Scientist: This site on a PAAR domain-containing protein from Cupriavidus mixes greasy methionine and phenylalanine side chains with polar strand backbone. How does a nanobody cover the first while finding hydrogen-bond partners for the second?

The target: MKSPIRLGDALEYGGQVTSASPTMKFMSRPLARKGDSALCARHGSTTIAEGNGAFPDQDGRPVAMHHHRCACGCRLISSLQNVHIA

The starting nanobody, numbered sequentially rather than by an antibody scheme: DVQLVESGGGLVQPGGSLRLSCAASGRDFRRYAFGWFRQAPGKEREFVVAIIGDLVGDDAVSLEGRFTISRDNAKNTVYLQINSLRPEDTAVYYCASVNIFYGNAGSRESDYDYWGQGTLVTVSS

Backbone model:
């Protein structure tokens, strides 16, 4: 069971997601997708490499979920620990 | 457009449980996020919990985890499970929705475009 990643969510070794959907929001923060940008404290600029294909944006880009990885290999950490995909 | 019809309200005793349903009519149920709100007598309508996609939101506010939202995409229905009911939970409960691609499933009434008529929950005192 996984929570979605939103703009500003952390990477496991520091850093944050720096881009997200311009239009999809949950609890007032935009949802991040596969291909969105992040800044990793260890590796610098990177991109989100994974997403949930069952939960795409309007263009078919999968929304990224808790523990999905960036291209640099680091995992994303959702700030929505109490939100679950059924 | 989507139409929302709540059901499942009624009179219950303190400590009991109740499951509310929100039936959504229209195409593309998966295009909508949903929220539950409630309005107690003499009070403003307040946010309870929301869900986006197959994601489940908790009642992260002061409701102590007693409210759980879920959805059944095959039945085009959203549920609110209410446990450990208290007299202060007496309210009309409303289901609301917003398009996930171009909206915010947030805590404000203004975040939602479509509303049901509400279902009354009365907890005896």
């Amino acid at each position: 069971m996984k929570s979605p990643i939103r703009l500003g969510d952390a990477l496991e070794y520091g850093g944050q997601v720096t881009s997200a959907s311009p239009t999809m929001k949950f609890m007032s923060r935009p949802l991040a997708r596969k291909g969105d940008s992040a800044l990793c404290a260890r590796h610098g600029s990177t991109t989100i490499a994974e997403g949930n294909g069952a939960f795409p944006d309007q263009d078919g880009r999968p929304v990224a979920m808790h523990h999905h990885r960036c291209a640099c290999g680091c995992r994303l950490i959702s700030s929505l620990q109490n939100v679950h995909i059924a | 457009d989507v139409q929302l019809v709540e059901s499942g309200g009624g009179l219950v005793q303190p400590g009991g449980s109740l499951r509310l349903s929100c039936a959504a009519s229209g195409r593309d149920f998966r295009r909508y996020a949903f929220g539950w709100f409630r309005q107690a007598p003499g009070k403003e309508r307040e946010f309870v919990v929301a869900i986006i996609g197959d994601l489940v939101g908790d009642d992260a506010v002061s409701l102590e985890g007693r409210f759980t939202i879920s959805r059944d995409n095959a039945k085009n229905t959203v549920y609110l499970q209410i446990n450990s009911l208290r007299p202060e939970d007496t309210a009309v409960y409303y289901c609301a929705s917003v398009n996930i691609f171009y909206g915010n499933a947030g805590s404000r009434e203004s975040d939602y475009d479509y509303w049901g008529q509400g279902t009354l929950v009365t907890v005896s005192s």

Colleague: Every structure and binding outcome here is computed, not measured. Initially, the binder's CDR3 runs along target residues T23 to S28, while CDR2 meets the target's P4, F26, F55 and H84.

Scientist: Should I expect G103K to leave binding intact, or change it?

Colleague: Change it, much for the worse, by prediction. This CDR3 glycine makes backbone hydrogen bonds with target T23 and K25. With lysine, no reliable pose emerges, perhaps because such close pairing leaves little room for a side chain.

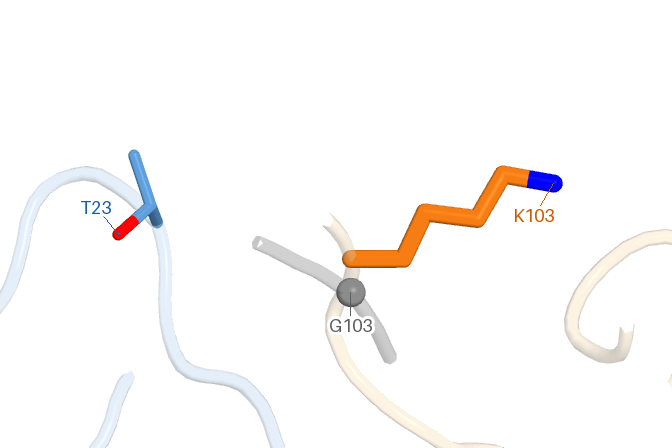
G103K overlaid on the earlier pose near target T23, with the old side chain gray, the new orange and target residues blue. Dashes in these pictures mark polar contacts in a single prediction; the text goes by what most predictions agree on, which may be fewer bonds.

Scientist: Is the A105P variant an upgrade or a downgrade?

Colleague: A large predicted downgrade. In CDR3, alanine rests on target F26 and pairs its backbone with K25 and M27. Proline loses the K25 bond, probably because it has no amide hydrogen. Binder F101 also loses its bond to target T23, and binder Y102 leaves T23 and Q58.

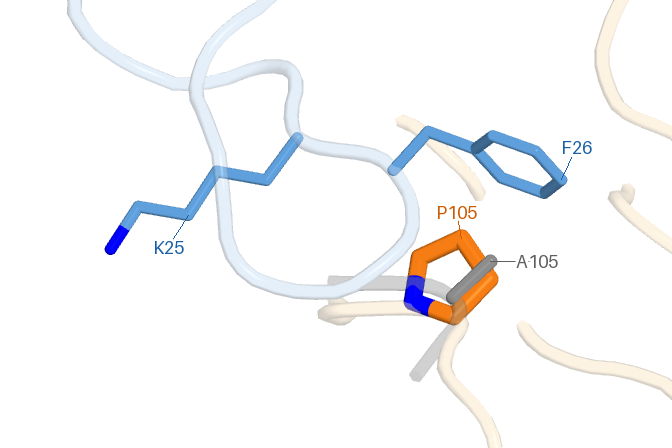
A105P beside target K25 and F26.

Scientist: Were the binder to carry I51V, how would it fare against the running best?

Colleague: Likely on par. Either side chain at this CDR2 position only grazes target F26, so one carbon fewer seems to cost little.

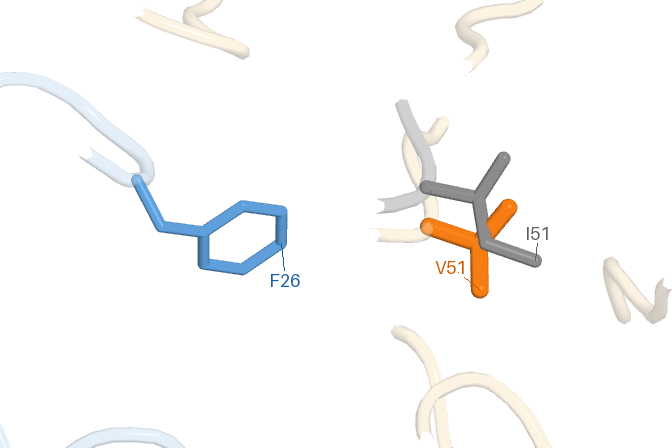
I51V beside target F26.

Scientist: Does binding survive V56I intact?

Colleague: Yes, intact, as modelled. The CDR2 valine sits against target H84, whereas isoleucine merely brushes F26, V83 and H84. Neither is carried forward from these level variants, so the start remains the running best.

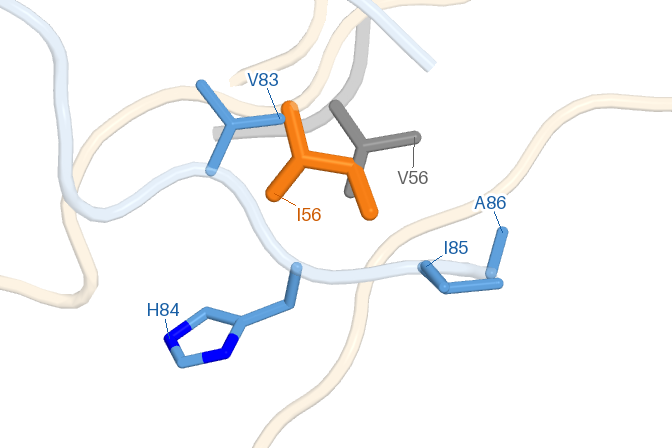
V56I near target V83, H84, I85 and A86.

Scientist: Tell me what L55D+Y102F+A105G does to affinity.

Colleague: It lowers predicted affinity sharply, leaving the placement uncertain. Binder L55 normally covers target P4 and F55, Y102 meets target T23 and Q58, and A105 touches target F26. A charge beside nonpolar surface, a missing hydroxyl or a looser backbone could each contribute.

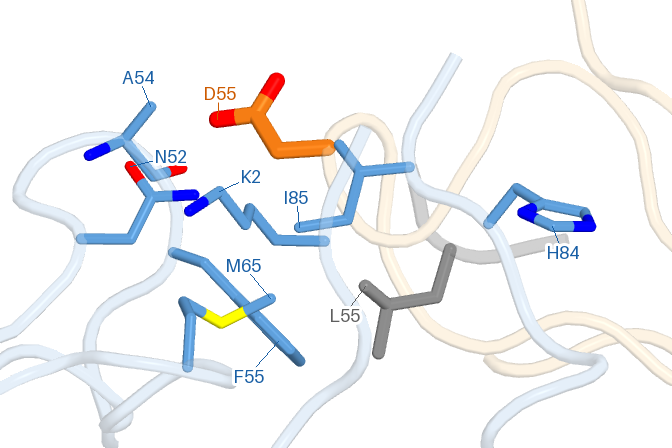
L55D overlaid on the earlier pose near target K2, F55 and M65.

Scientist: Would D54L+Y102H+N104R change binding?

Colleague: Yes, it is expected to be far worse, with no dependable pose. Binder D54 has no steady contact to lose, but Y102 does, and N104 hydrogen-bonds to target M27 and S28. Arginine may fit poorly there, though the three mutations can't be separated.

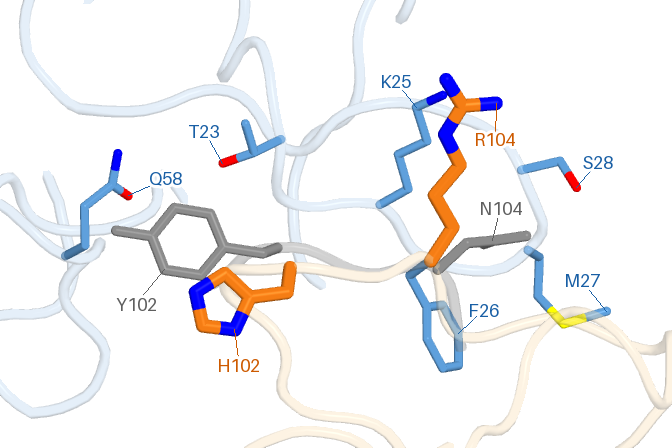
N104R and Y102H overlaid on the earlier pose near target T23, K25, S28 and Q58.

Scientist: Is S107H an upgrade or a downgrade?

Colleague: Neither; a predicted sideways move. Serine and histidine both just skim target M27, suggesting this CDR3 position is peripheral.

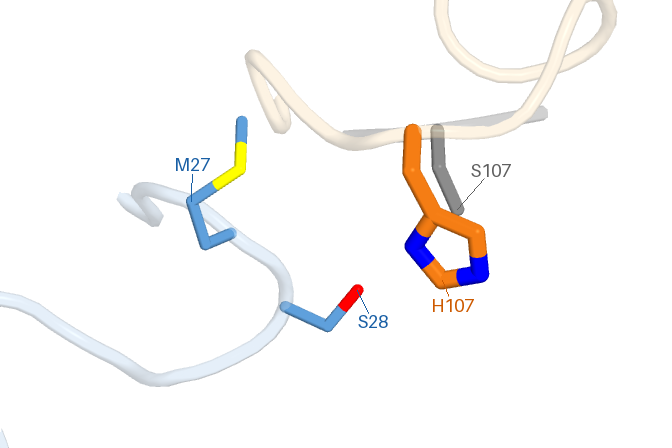
S107H near target M27 and S28.

Scientist: How would L55S fare against the running best?

Colleague: Likely better, and it becomes the running best. Leucine's contact with target P4 and F55 gives way to a hydrogen bond from serine to the target's K2 backbone. That bond may help, but the pose also shifts, so the cause is uncertain.

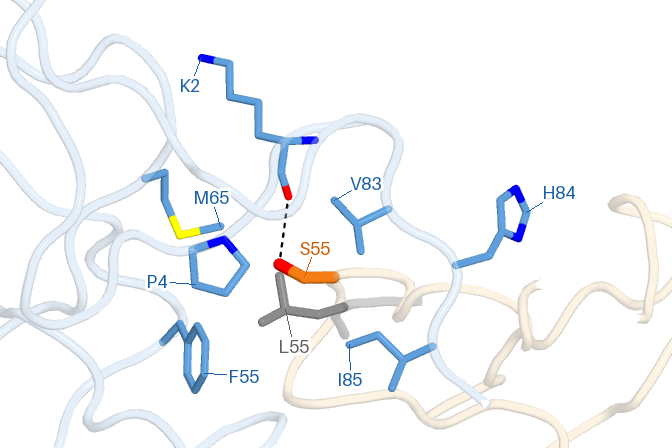
L55S near target K2, P4 and F55.

Scientist: Does binding survive Y102I intact?

Colleague: No, it weakens greatly in the prediction. Tyrosine lies against target T23 and Q58, while isoleucine finds no lasting contact. The pose moves and binder G103 loses its bond to T23, so tyrosine may help seat the loop.

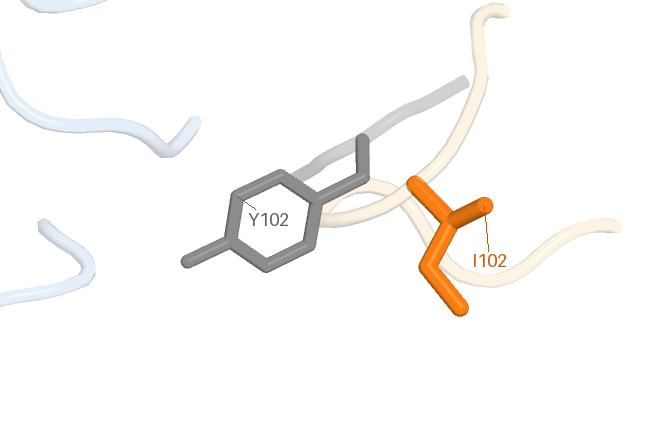
Y102I, with the old binder overlaid on the new pose and no target residue close enough to draw.

Scientist: What does A50G do to affinity?

Colleague: It lowers computed affinity steeply. In the running best, this CDR2 alanine touches target F26, and with glycine the binder has no trustworthy placement. The lost methyl or the added flexibility could be responsible.

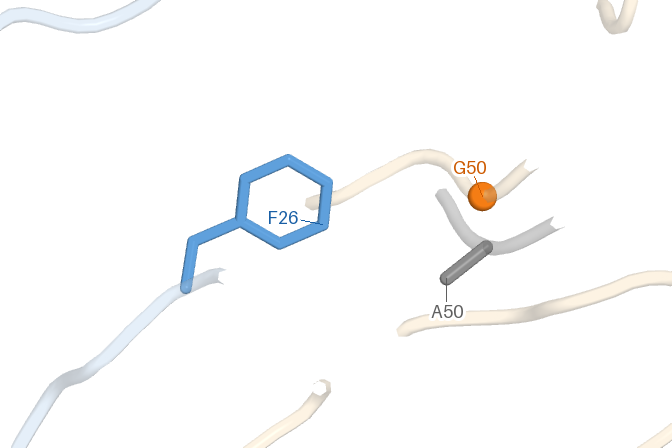
A50G beside target F26.

Scientist: Should I expect I52M+V56I+D58E to change binding?

Colleague: Expect it to stay about the same. In CDR2, methionine keeps isoleucine's contacts with target F26 and F55. Position 56 trades target M1 for a graze of F26, and position 58 stays marginal. Binder S55 gains target P4 while binder A50 loses F26, possibly cancelling out. The running best is unchanged.

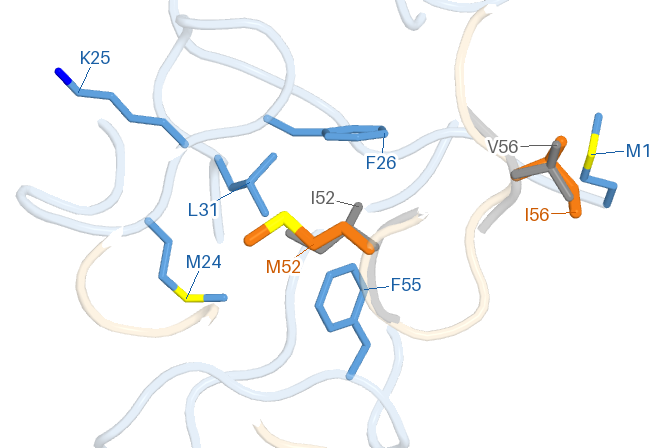
I52M and V56I near target M1, F26 and F55.

Scientist: Is I100F+F101I+A105E an upgrade or a downgrade?

Colleague: A large predicted downgrade, with no convincing pose. Binder I100 and F101 normally cover target M24, and F101 also reaches D57 and Q58. Reshaping that cover could hurt, as could placing glutamate against target F26.

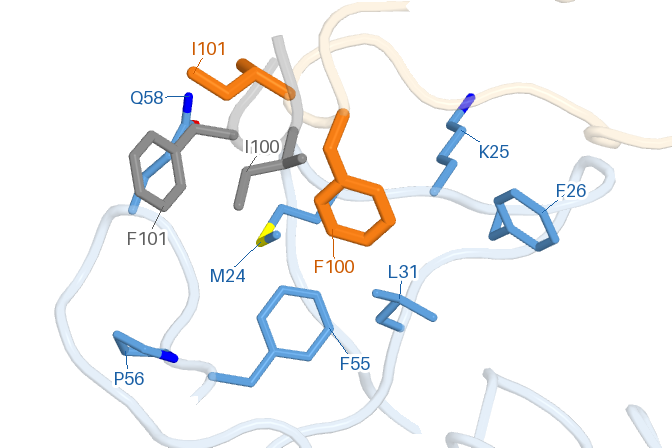
F101I and I100F near target M24, F55 and Q58.

Scientist: How would I100M compare with the running best?

Colleague: Likely better, so it joins L55S in the running best. Methionine keeps target M24 and adds target F55, plausibly because its flexible, unbranched chain reaches further. The pose shifts too, and binder S55 gains target P4.

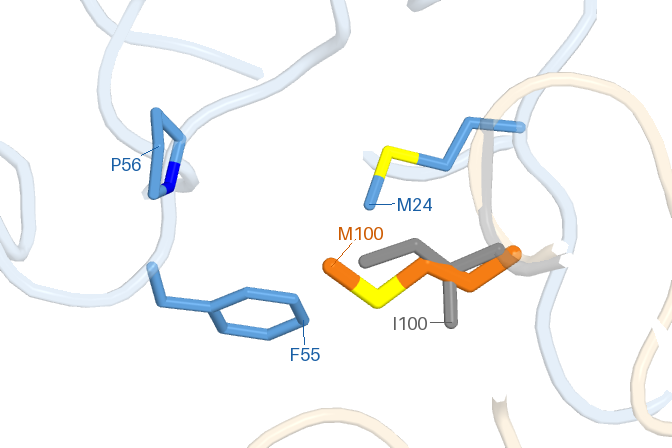
I100M near target M24, F55 and P56.

Scientist: Does binding survive F101Y+G103N+A105W intact?

Colleague: No, it is predicted to weaken greatly, and the pose becomes unreliable. All three original residues hydrogen-bond through their backbones to the target's T23 to M27 stretch. Enlarging them may crowd that pairing, but no single mutation can be blamed.

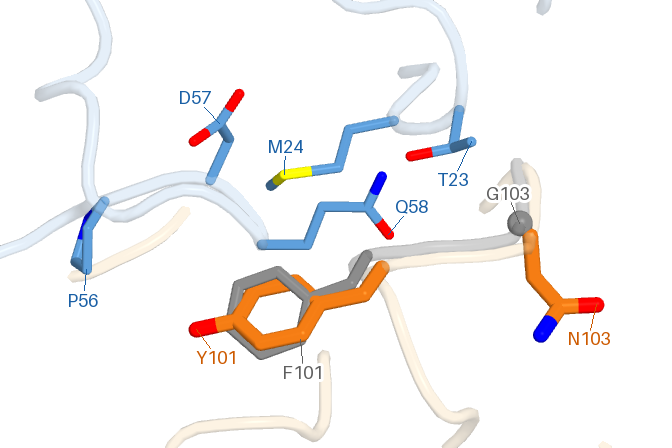
F101Y and G103N near target T23, M24 and Q58.

Scientist: Tell me what G53W+S55L+G57A does to affinity.

Colleague: It raises predicted affinity, giving a new running best. Both CDR2 glycines hardly reach the target. Now tryptophan covers target M24, L31, F55, P56 and V63, and alanine meets F26 and M27. The restored leucine swaps the K2 bond for nonpolar contact with target F55 and M65, keeping P4. Binder D54 and V56 gain backbone bonds to target A86 and H84, respectively.

Binder I52 and M100 lose target F55, and framework F47 loses target M27. The new burial and pairing probably outweigh that, though the credit belongs to the set.

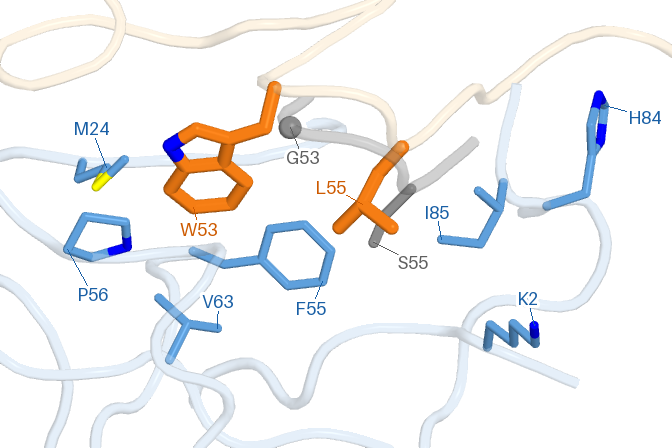
S55L and G53W near target M24, F55, P56 and V63.

Scientist: Would N104D leave binding intact, or change it?

Colleague: Leave it intact, as computed, so the running best stands. Aspartate keeps asparagine's contact with target K25 and its bonds to the M27 and S28 backbone. It loses a further bond to S28, which appears dispensable.

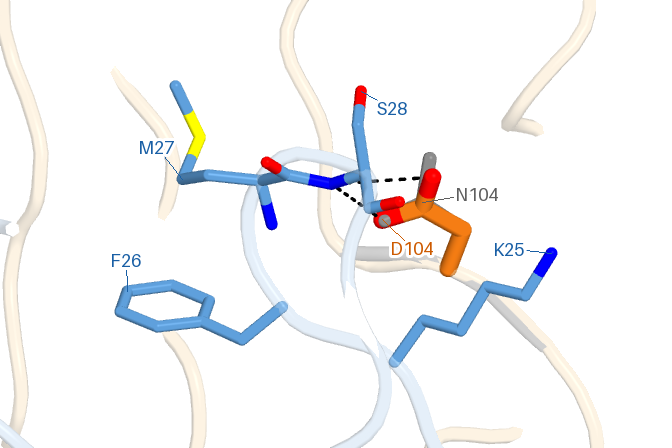
N104D near target K25, M27 and S28.

Scientist: Which design comes out best overall?

Colleague: The one carrying G53W+G57A+I100M, with position 55 back at leucine. It is predicted to bind far better than the start, with a confidently modelled interface.

Its sequence: DVQLVESGGGLVQPGGSLRLSCAASGRDFRRYAFGWFRQAPGKEREFVVAIIWDLVADDAVSLEGRFTISRDNAKNTVYLQINSLRPEDTAVYYCASVNMFYGNAGSRESDYDYWGQGTLVTVSS

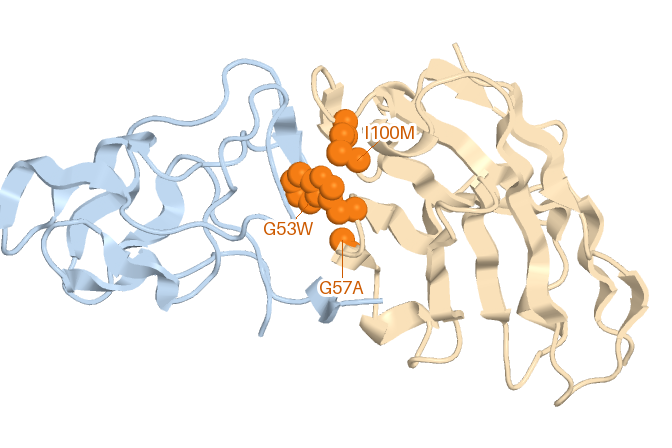
The final complex, with the target pale blue, the binder pale orange and side chains differing from the start as orange spheres.

Scientist: So what does this target want from a binder?

Colleague: The predictions favor CDR3 backbone pairing along target T23 to M27, with F101 and Y102 alongside, glycine at 103, alanine at 105, and asparagine or aspartate at 104. They favor nonpolar cover for the target's M24, F26 and F55 patch: methionine at binder 100, isoleucine or methionine at 52, and W53, L55 and A57 together, accompanied by CDR2 backbone bonds to target H84 and A86. The best residue at 55 seems to depend on its neighbors.

They argue against lysine at 103, proline at 105, isoleucine at 102 and glycine at 50. Bulk or charge at 105 is suspect too, although it appears only in combined mutations.